The surface this binder covers lies on a bacterial ASCH domain-containing protein, where short stretches of strand meet neighbouring loops and the end of the chain. The binder is a helical miniprotein of 92 residues. Every structure and outcome described here is a computed prediction, and none comes from an experiment.

Target sequence: MHDIKTFINTPLNELKKMSIGEKVELLTYKKDRKIVITKQDQGTFHVVEDGFEHKEFKNIEAAKLEHLLKQLKSVEFPKNRKYYMVKHML

Starting binder: SKAEYIALQKMVAGFKAAAKRLNRDGKKAAKKAKKSKKSRRRVAQMQELLKLMSEFITQAQNSTDLNLIAALIKSMSKIVNKITMLIKILLN

Modelled complex:
Amino acid sequence: MHDIKTFINTPLNELKKMSIGEKVELLTYKKDRKIVITKQDQGTFHVVEDGFEHKEFKNIEAAKLEHLLKQLKSVEFPKNRKYYMVKHML
Amino acid sequence: SKAEYIALQKMVAGFKAAAKRLNRDGKKAAKKAKKSKKSRRRVAQMQELLKLMSEFITQAQNSTDLNLIAALIKSMSKIVNKITMLIKILLN
């Protein structure tokens, strides 16, 4: 379990180390809401929001990923103090 | 650079051949696997990895971006190792 202060930087740092096809899930404490980030080709990402909103963001460039994650944090983790991060390695 | 492309595509062809073998071996392992929740989960994981490997092979074959082809090869190598391990577990 992680402190919400690391919600942006910790997942982004892990994704930099990961291979194409690997993904990170960011879950609320109750695991009722999540954001899933899958590393794709050429530094792009597939992002799924599954919580208060159900959205899919395709072909997100690495330069845009931080901003998108901040937006999704505000929607899905507005008052949360903690989150779970699950890595799915190949 | 042309030589690099040719070498990388030879590796992709090697992974295509490996995928064919792992598909056959995976089917045999699935038939012999114990009837348990854990074994069913492992068979499902193996099948998803075989599908993902097929997709990566197609992407690598259709690309001229050497960095992308190399990154896909790295991921396919991990997939081959994981499927090989899953087959051994299922036959055990």

In the starting model, binder Phe56 on helix 2 joins Ala71, Leu72 and Ser75 on helix 3 around target Ile20. Binder Leu68 rests against target Asp41 and Gln42, while binder Lys78 and Ile79 between them cover target Ser19, Glu22 and Leu90. Each mutant is made from, and compared with, the best design so far.

What is the verdict on S75L, in helix 3?

Result: Strongly detrimental to predicted binding. Binder Ser75 hydrogen-bonds to the backbone of target Ile20, and with leucine there the binder has no reliable placement. Leucine lacks the hydroxyl and needs more room, and either difference could matter so close to the target's main chain.

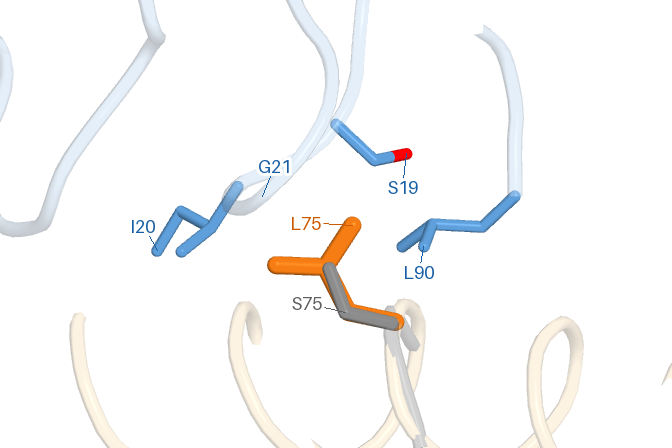
S75L laid onto the earlier pose, with the old side chain gray, the new one orange, and target Ser19, Ile20, Gly21 and Leu90 blue. Here and below, any dashes link polar atoms that lie close in one sampled model; the description keeps to bonds found in a majority of the models.

Is K74H, one position earlier, an improvement or a regression?

Result: Neither; it is predicted to perform on par. Binder Lys74 only grazes target Ser19, and histidine does the same. Little seems to depend on this exchange, and lysine stays.

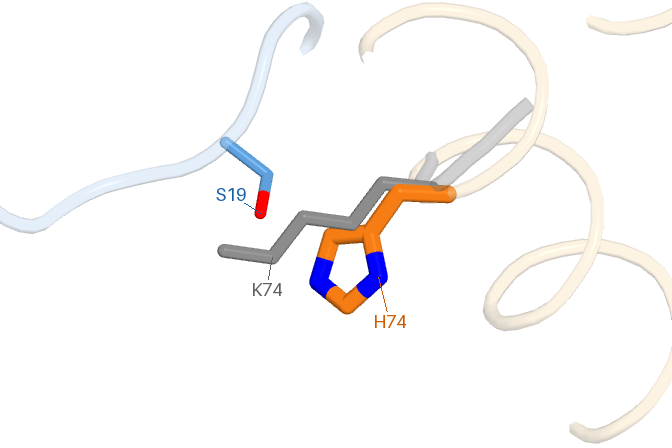
K74H beside target Ser19.

Does K78G, in helix 3, favour or disfavour binding?

Result: It heavily disfavours modelled binding. Binder Lys78 hydrogen-bonds to target Ser19, lies against Ser19 and Leu90, and forms a salt bridge with Glu22. Glycine has no side chain for any of this and tends to loosen helices, which may explain why the mutant finds no convincing fit.

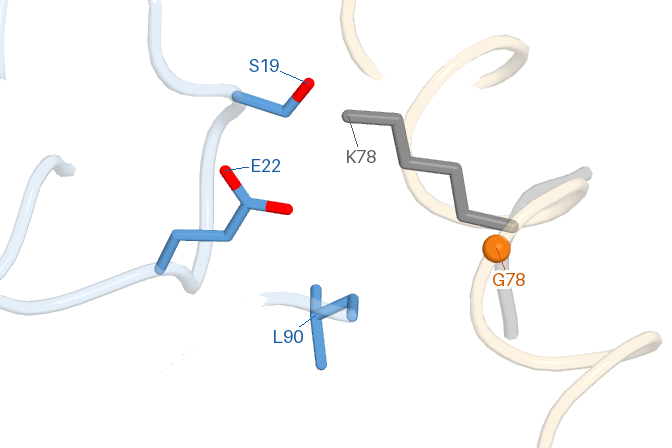
K78G with target Ser19, Glu22 and Leu90.

Is K82I, a turn further along helix 3, harmful or helpful?

Result: Very harmful, by prediction. Binder Lys82 has no persistent contact with the target, yet isoleucine leaves the binder's position uncertain. The contacts do not explain this loss.

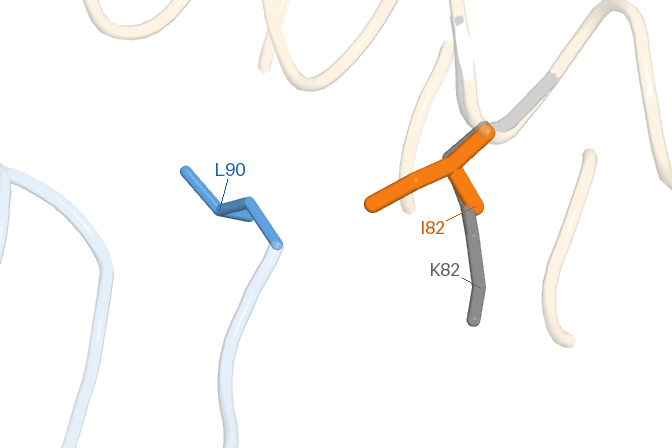
K82I laid onto the earlier pose, near target Leu90.

Does the I79Y mutant retain, exceed or fall short of the binding of the best design so far?

Result: It is predicted to fall far short. Binder Ile79, on helix 3, makes a nonpolar contact with target Leu90, whereas the tyrosine mutant yields no dependable complex. A long aromatic side chain with a polar tip may not fit this space.

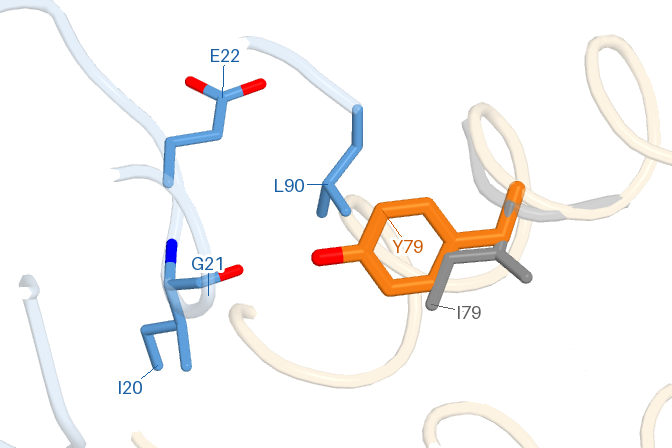
I79Y laid onto the earlier pose, with target Ile20, Gly21, Glu22 and Leu90.

True or false: I79V strengthens binding.

Result: False; computed binding is essentially unchanged. Valine rests against target Leu90 as isoleucine does. Set beside the tyrosine mutant, this suggests that the position suits a compact, branched hydrocarbon. The binder keeps Ile79.

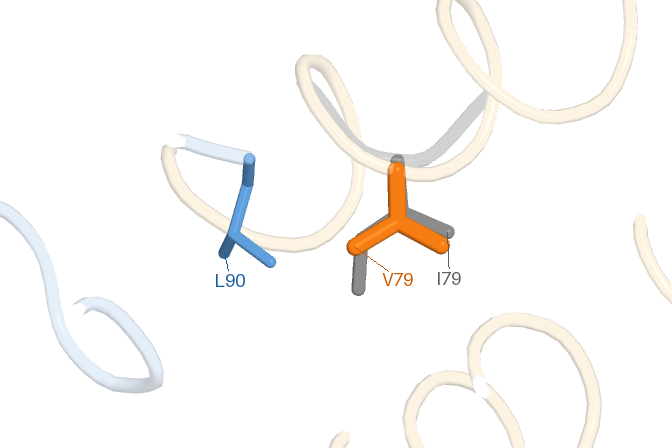
I79V beside target Leu90.

What is the verdict on K28R, in helix 1?

Result: Neutral, in the prediction. Neither lysine nor arginine steadily reaches the target from here, and the positive charge is conserved. The edit is not carried forward.

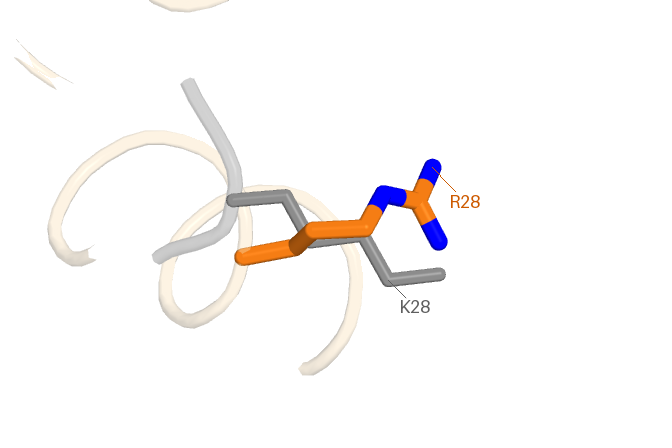
K28R, with no target residue close enough to be drawn.

Is F56D together with L72E an improvement or a regression?

Result: A large predicted regression. Binder Phe56 and Leu72 press on target Ile20 from helices 2 and 3, and with both turned into acids no clear binding arrangement remains. Burying carboxylates against a hydrocarbon is costly and is a likely cause, though this pair cannot show each edit's share.

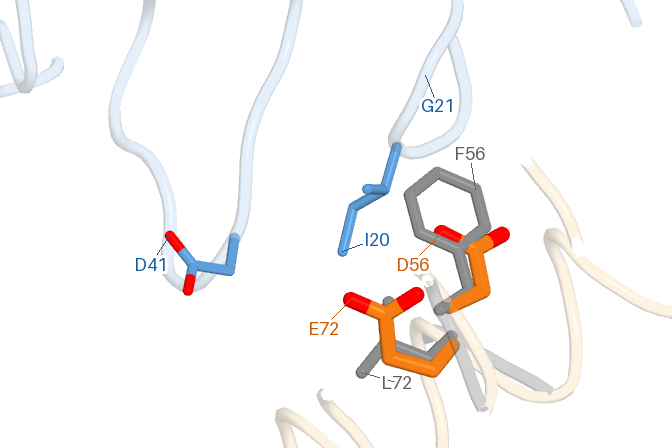
F56D and L72E laid onto the earlier pose, with target Ile20, Gly21 and Asp41.

Does L72Q alone favour or disfavour binding?

Result: It strongly disfavours predicted binding. The leucine that meets target Ile20 gives way to an amide, and the binder can no longer be placed with confidence. Glutamine is uncharged, so losing nonpolar character here appears to be damaging even without a charge.

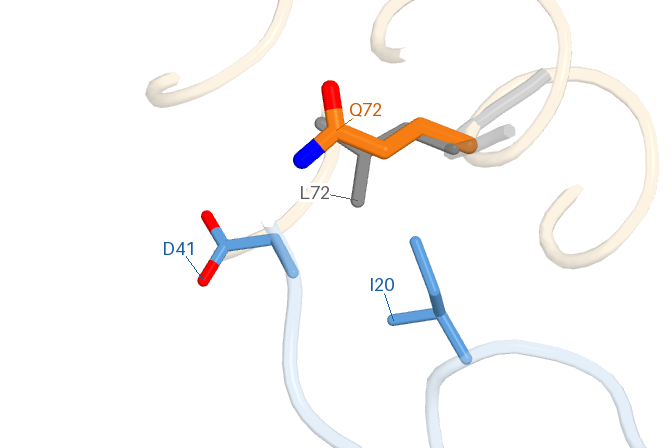
L72Q with target Ile20 and Asp41.

Is K78M harmful or helpful?

Result: Harmful, the model suggests, though less so than glycine. Methionine resembles the stalk of lysine but cannot reproduce its salt bridge to target Glu22 or donate its hydrogen bond to Ser19, and the mutant's placement is doubtful. The charged tip probably matters, with a long, helix-friendly side chain offering partial compensation.

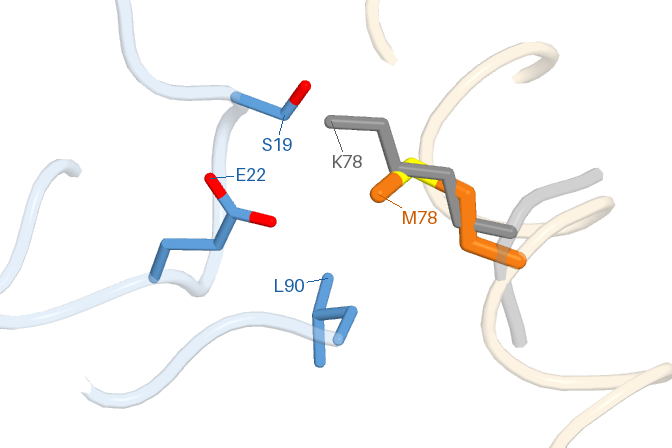
K78M with target Ser19, Glu22 and Leu90.

Does a mutant carrying L52K and K74G retain, exceed or fall short of the binding of the best design so far?

Result: It falls far short in the calculation. Binder Leu52, on helix 2, only brushes target Leu90, as binder Lys74 does target Ser19, yet the mutant has no settled pose. A new charge near Leu90 or a glycine within helix 3 could be responsible; the two are not separated.

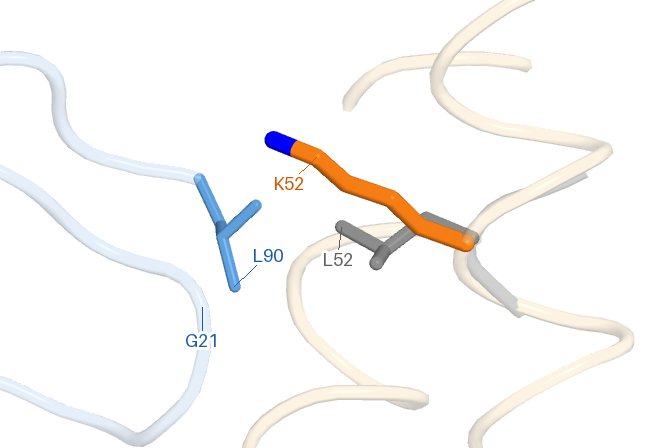
L52K with target Gly21 and Leu90.

True or false: L52F with D65K strengthens binding.

Result: False; predicted binding gets much weaker. A bulky ring replaces the leucine that skims target Leu90, while the charge reverses at binder Asp65, a loop residue with no lasting target contact. No trustworthy complex emerges, and such sparse contacts do not reveal which edit is to blame.

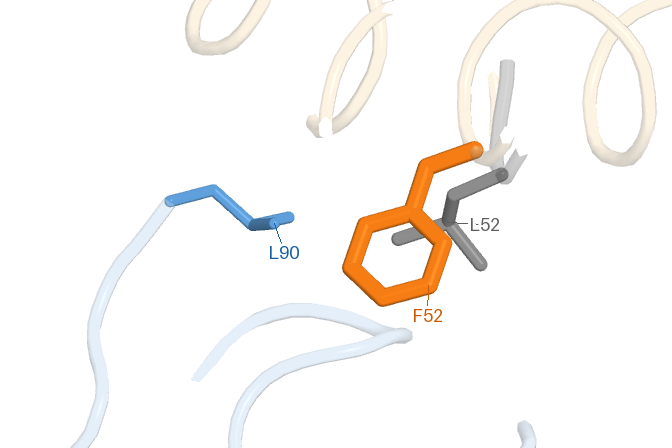
L52F beside target Leu90.

What is the verdict on K82R?

Result: Beneficial to predicted binding. Where lysine makes no steady contact, binder Arg82 lies against target Leu90 and hydrogen-bonds to its backbone. Arginine's longer reach and broad hydrogen-donating head plausibly allow this, and the isoleucine tried earlier offers neither. This mutant becomes the best design so far.

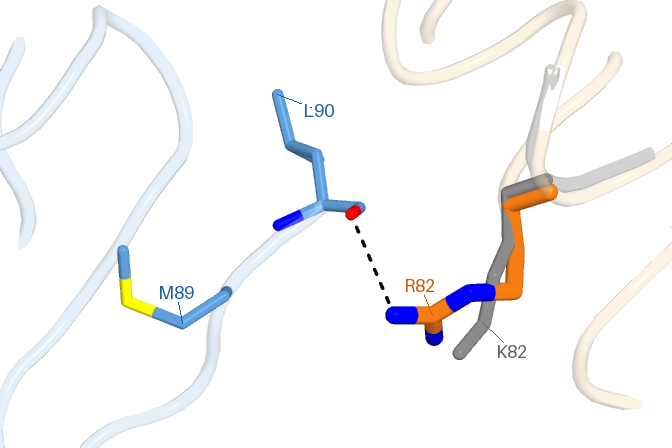
K82R with target Met89 and Leu90.

Is F56A combined with L68F an improvement or a regression?

Result: A severe regression, as modelled. Alanine removes the binder ring that covers target Ile20, and phenylalanine enlarges the helix 3 residue next to target Asp41. The binder's position becomes unclear. A ring at 68 apparently cannot stand in for one at 56, although either edit could do the harm.

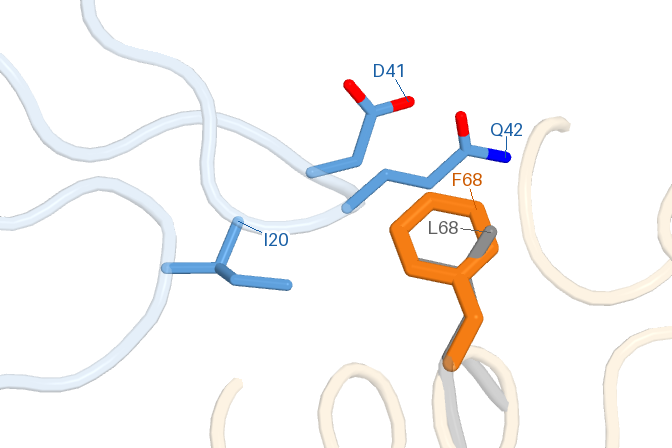
L68F laid onto the earlier pose, with target Ile20, Asp41 and Gln42.

Does Q45R, in helix 2, favour or disfavour binding?

Result: It favours computed binding. Binder Gln45 has no stable contact, whereas Arg45 just reaches target Met89 and Leu90. Meanwhile binder Lys78 stops leaning on Leu90. A long, positive side chain may suit the end of the target chain, but such light contacts explain the gain only weakly. Q45R is carried forward with K82R.

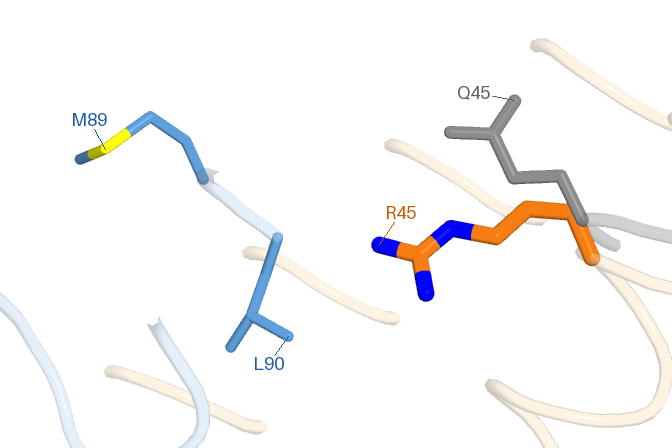
Q45R with target Met89 and Leu90.

Is F56Q harmful or helpful?

Result: Very harmful, the prediction suggests. With a polar amide replacing the ring against target Ile20, the binder loses its well-defined placement. This edit isolates position 56 and, in keeping with the aspartate and alanine double mutants, points to a need for a large nonpolar surface there.

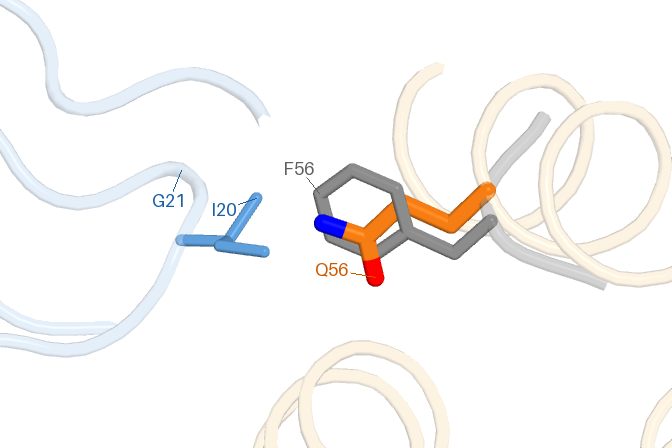
F56Q with target Ile20 and Gly21.

With Arg45 and Arg82 now in the binder, does L72Q retain, exceed or fall short of the binding of the best design so far?

Result: It again falls far short in predicted binding. Binder Leu72 sits against target Ile20, while Gln72 keeps no regular contact with the target. The added arginines do not seem to make up for that lost packing.

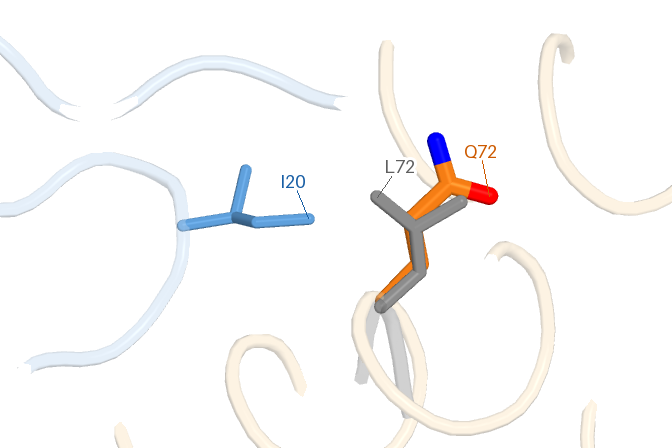
L72Q beside target Ile20.

True or false: A71G, in helix 3, strengthens binding.

Result: False; expected binding is essentially unchanged. Removing the methyl group of binder Ala71 reduces its packing against target Ile20 to a faint touch. That contact appears less important than those of binder Phe56 and Leu72. Alanine is kept.

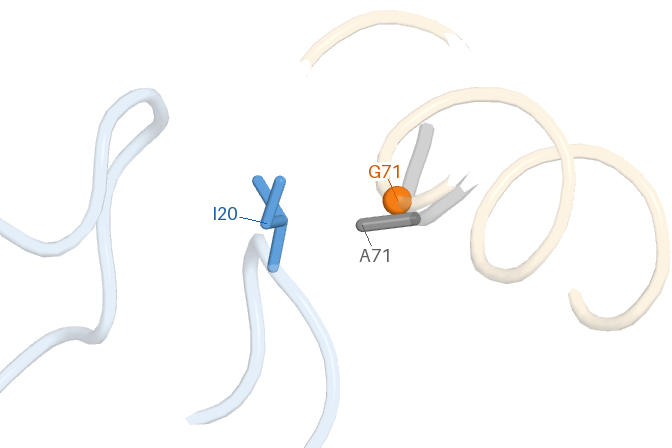
A71G beside target Ile20.

What is the verdict on L49V with Q59R, both in helix 2?

Result: Beneficial, by prediction, and both edits are kept. Binder Val49 gives up leucine's slight contact with target Leu90. Binder Arg59 hydrogen-bonds to the backbone of target Gln40, where glutamine merely brushes Asp41. Elsewhere, binder Ala71 gains contact with target Gln42, and binder Leu68 loses its packing on Asp41 and Gln42. The new hydrogen bond is a plausible contributor, but neither edit is tested alone.

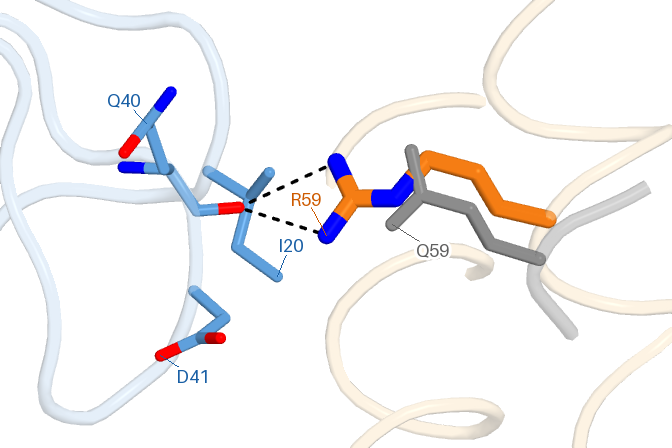
Q59R with target Ile20, Gln40 and Asp41.

The best design overall carries Q45R, L49V, Q59R and K82R. It ranks far above the start in predicted binding, and its interface is modelled with confidence. In this complex, binder Arg45 hydrogen-bonds to the backbone of target Met89.

Final binder: SKAEYIALQKMVAGFKAAAKRLNRDGKKAAKKAKKSKKSRRRVARMQEVLKLMSEFITRAQNSTDLNLIAALIKSMSKIVNRITMLIKILLN

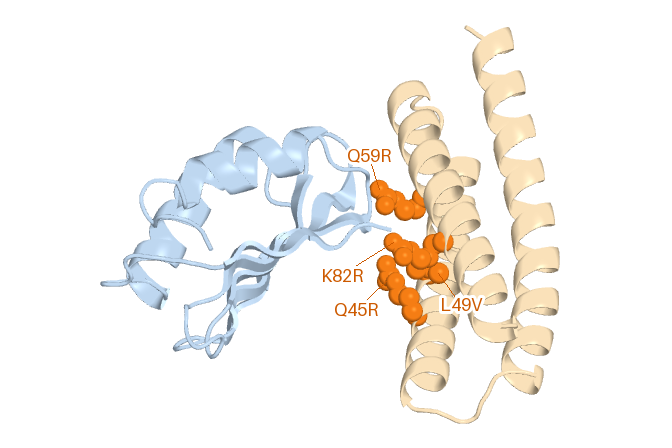
The whole final complex, with the target pale blue, the binder pale orange and the side chains that differ from the start as orange spheres.

So what does this target want from a binder? The predictions favour a nonpolar cradle for target Ile20, built from a large ring at binder position 56 and leucine at 72, with a small hydrogen-bonding serine at 75 to meet the backbone. They favour lysine at 78, paired with target Ser19 and Glu22, and isoleucine or valine at 79 against target Leu90. Binder position 71 accepts alanine or glycine, and 74 lysine or histidine.

Around that centre, the predictions favour arginines that reach the target's backbone: binder Arg82 to Leu90, Arg45 to Met89 and, with the caveat that it arrives alongside Val49, Arg59 to Gln40. They argue against polar replacements at binder positions 56 and 72, extra bulk at 75 and 79, removing the charge at 78, and isoleucine at 82.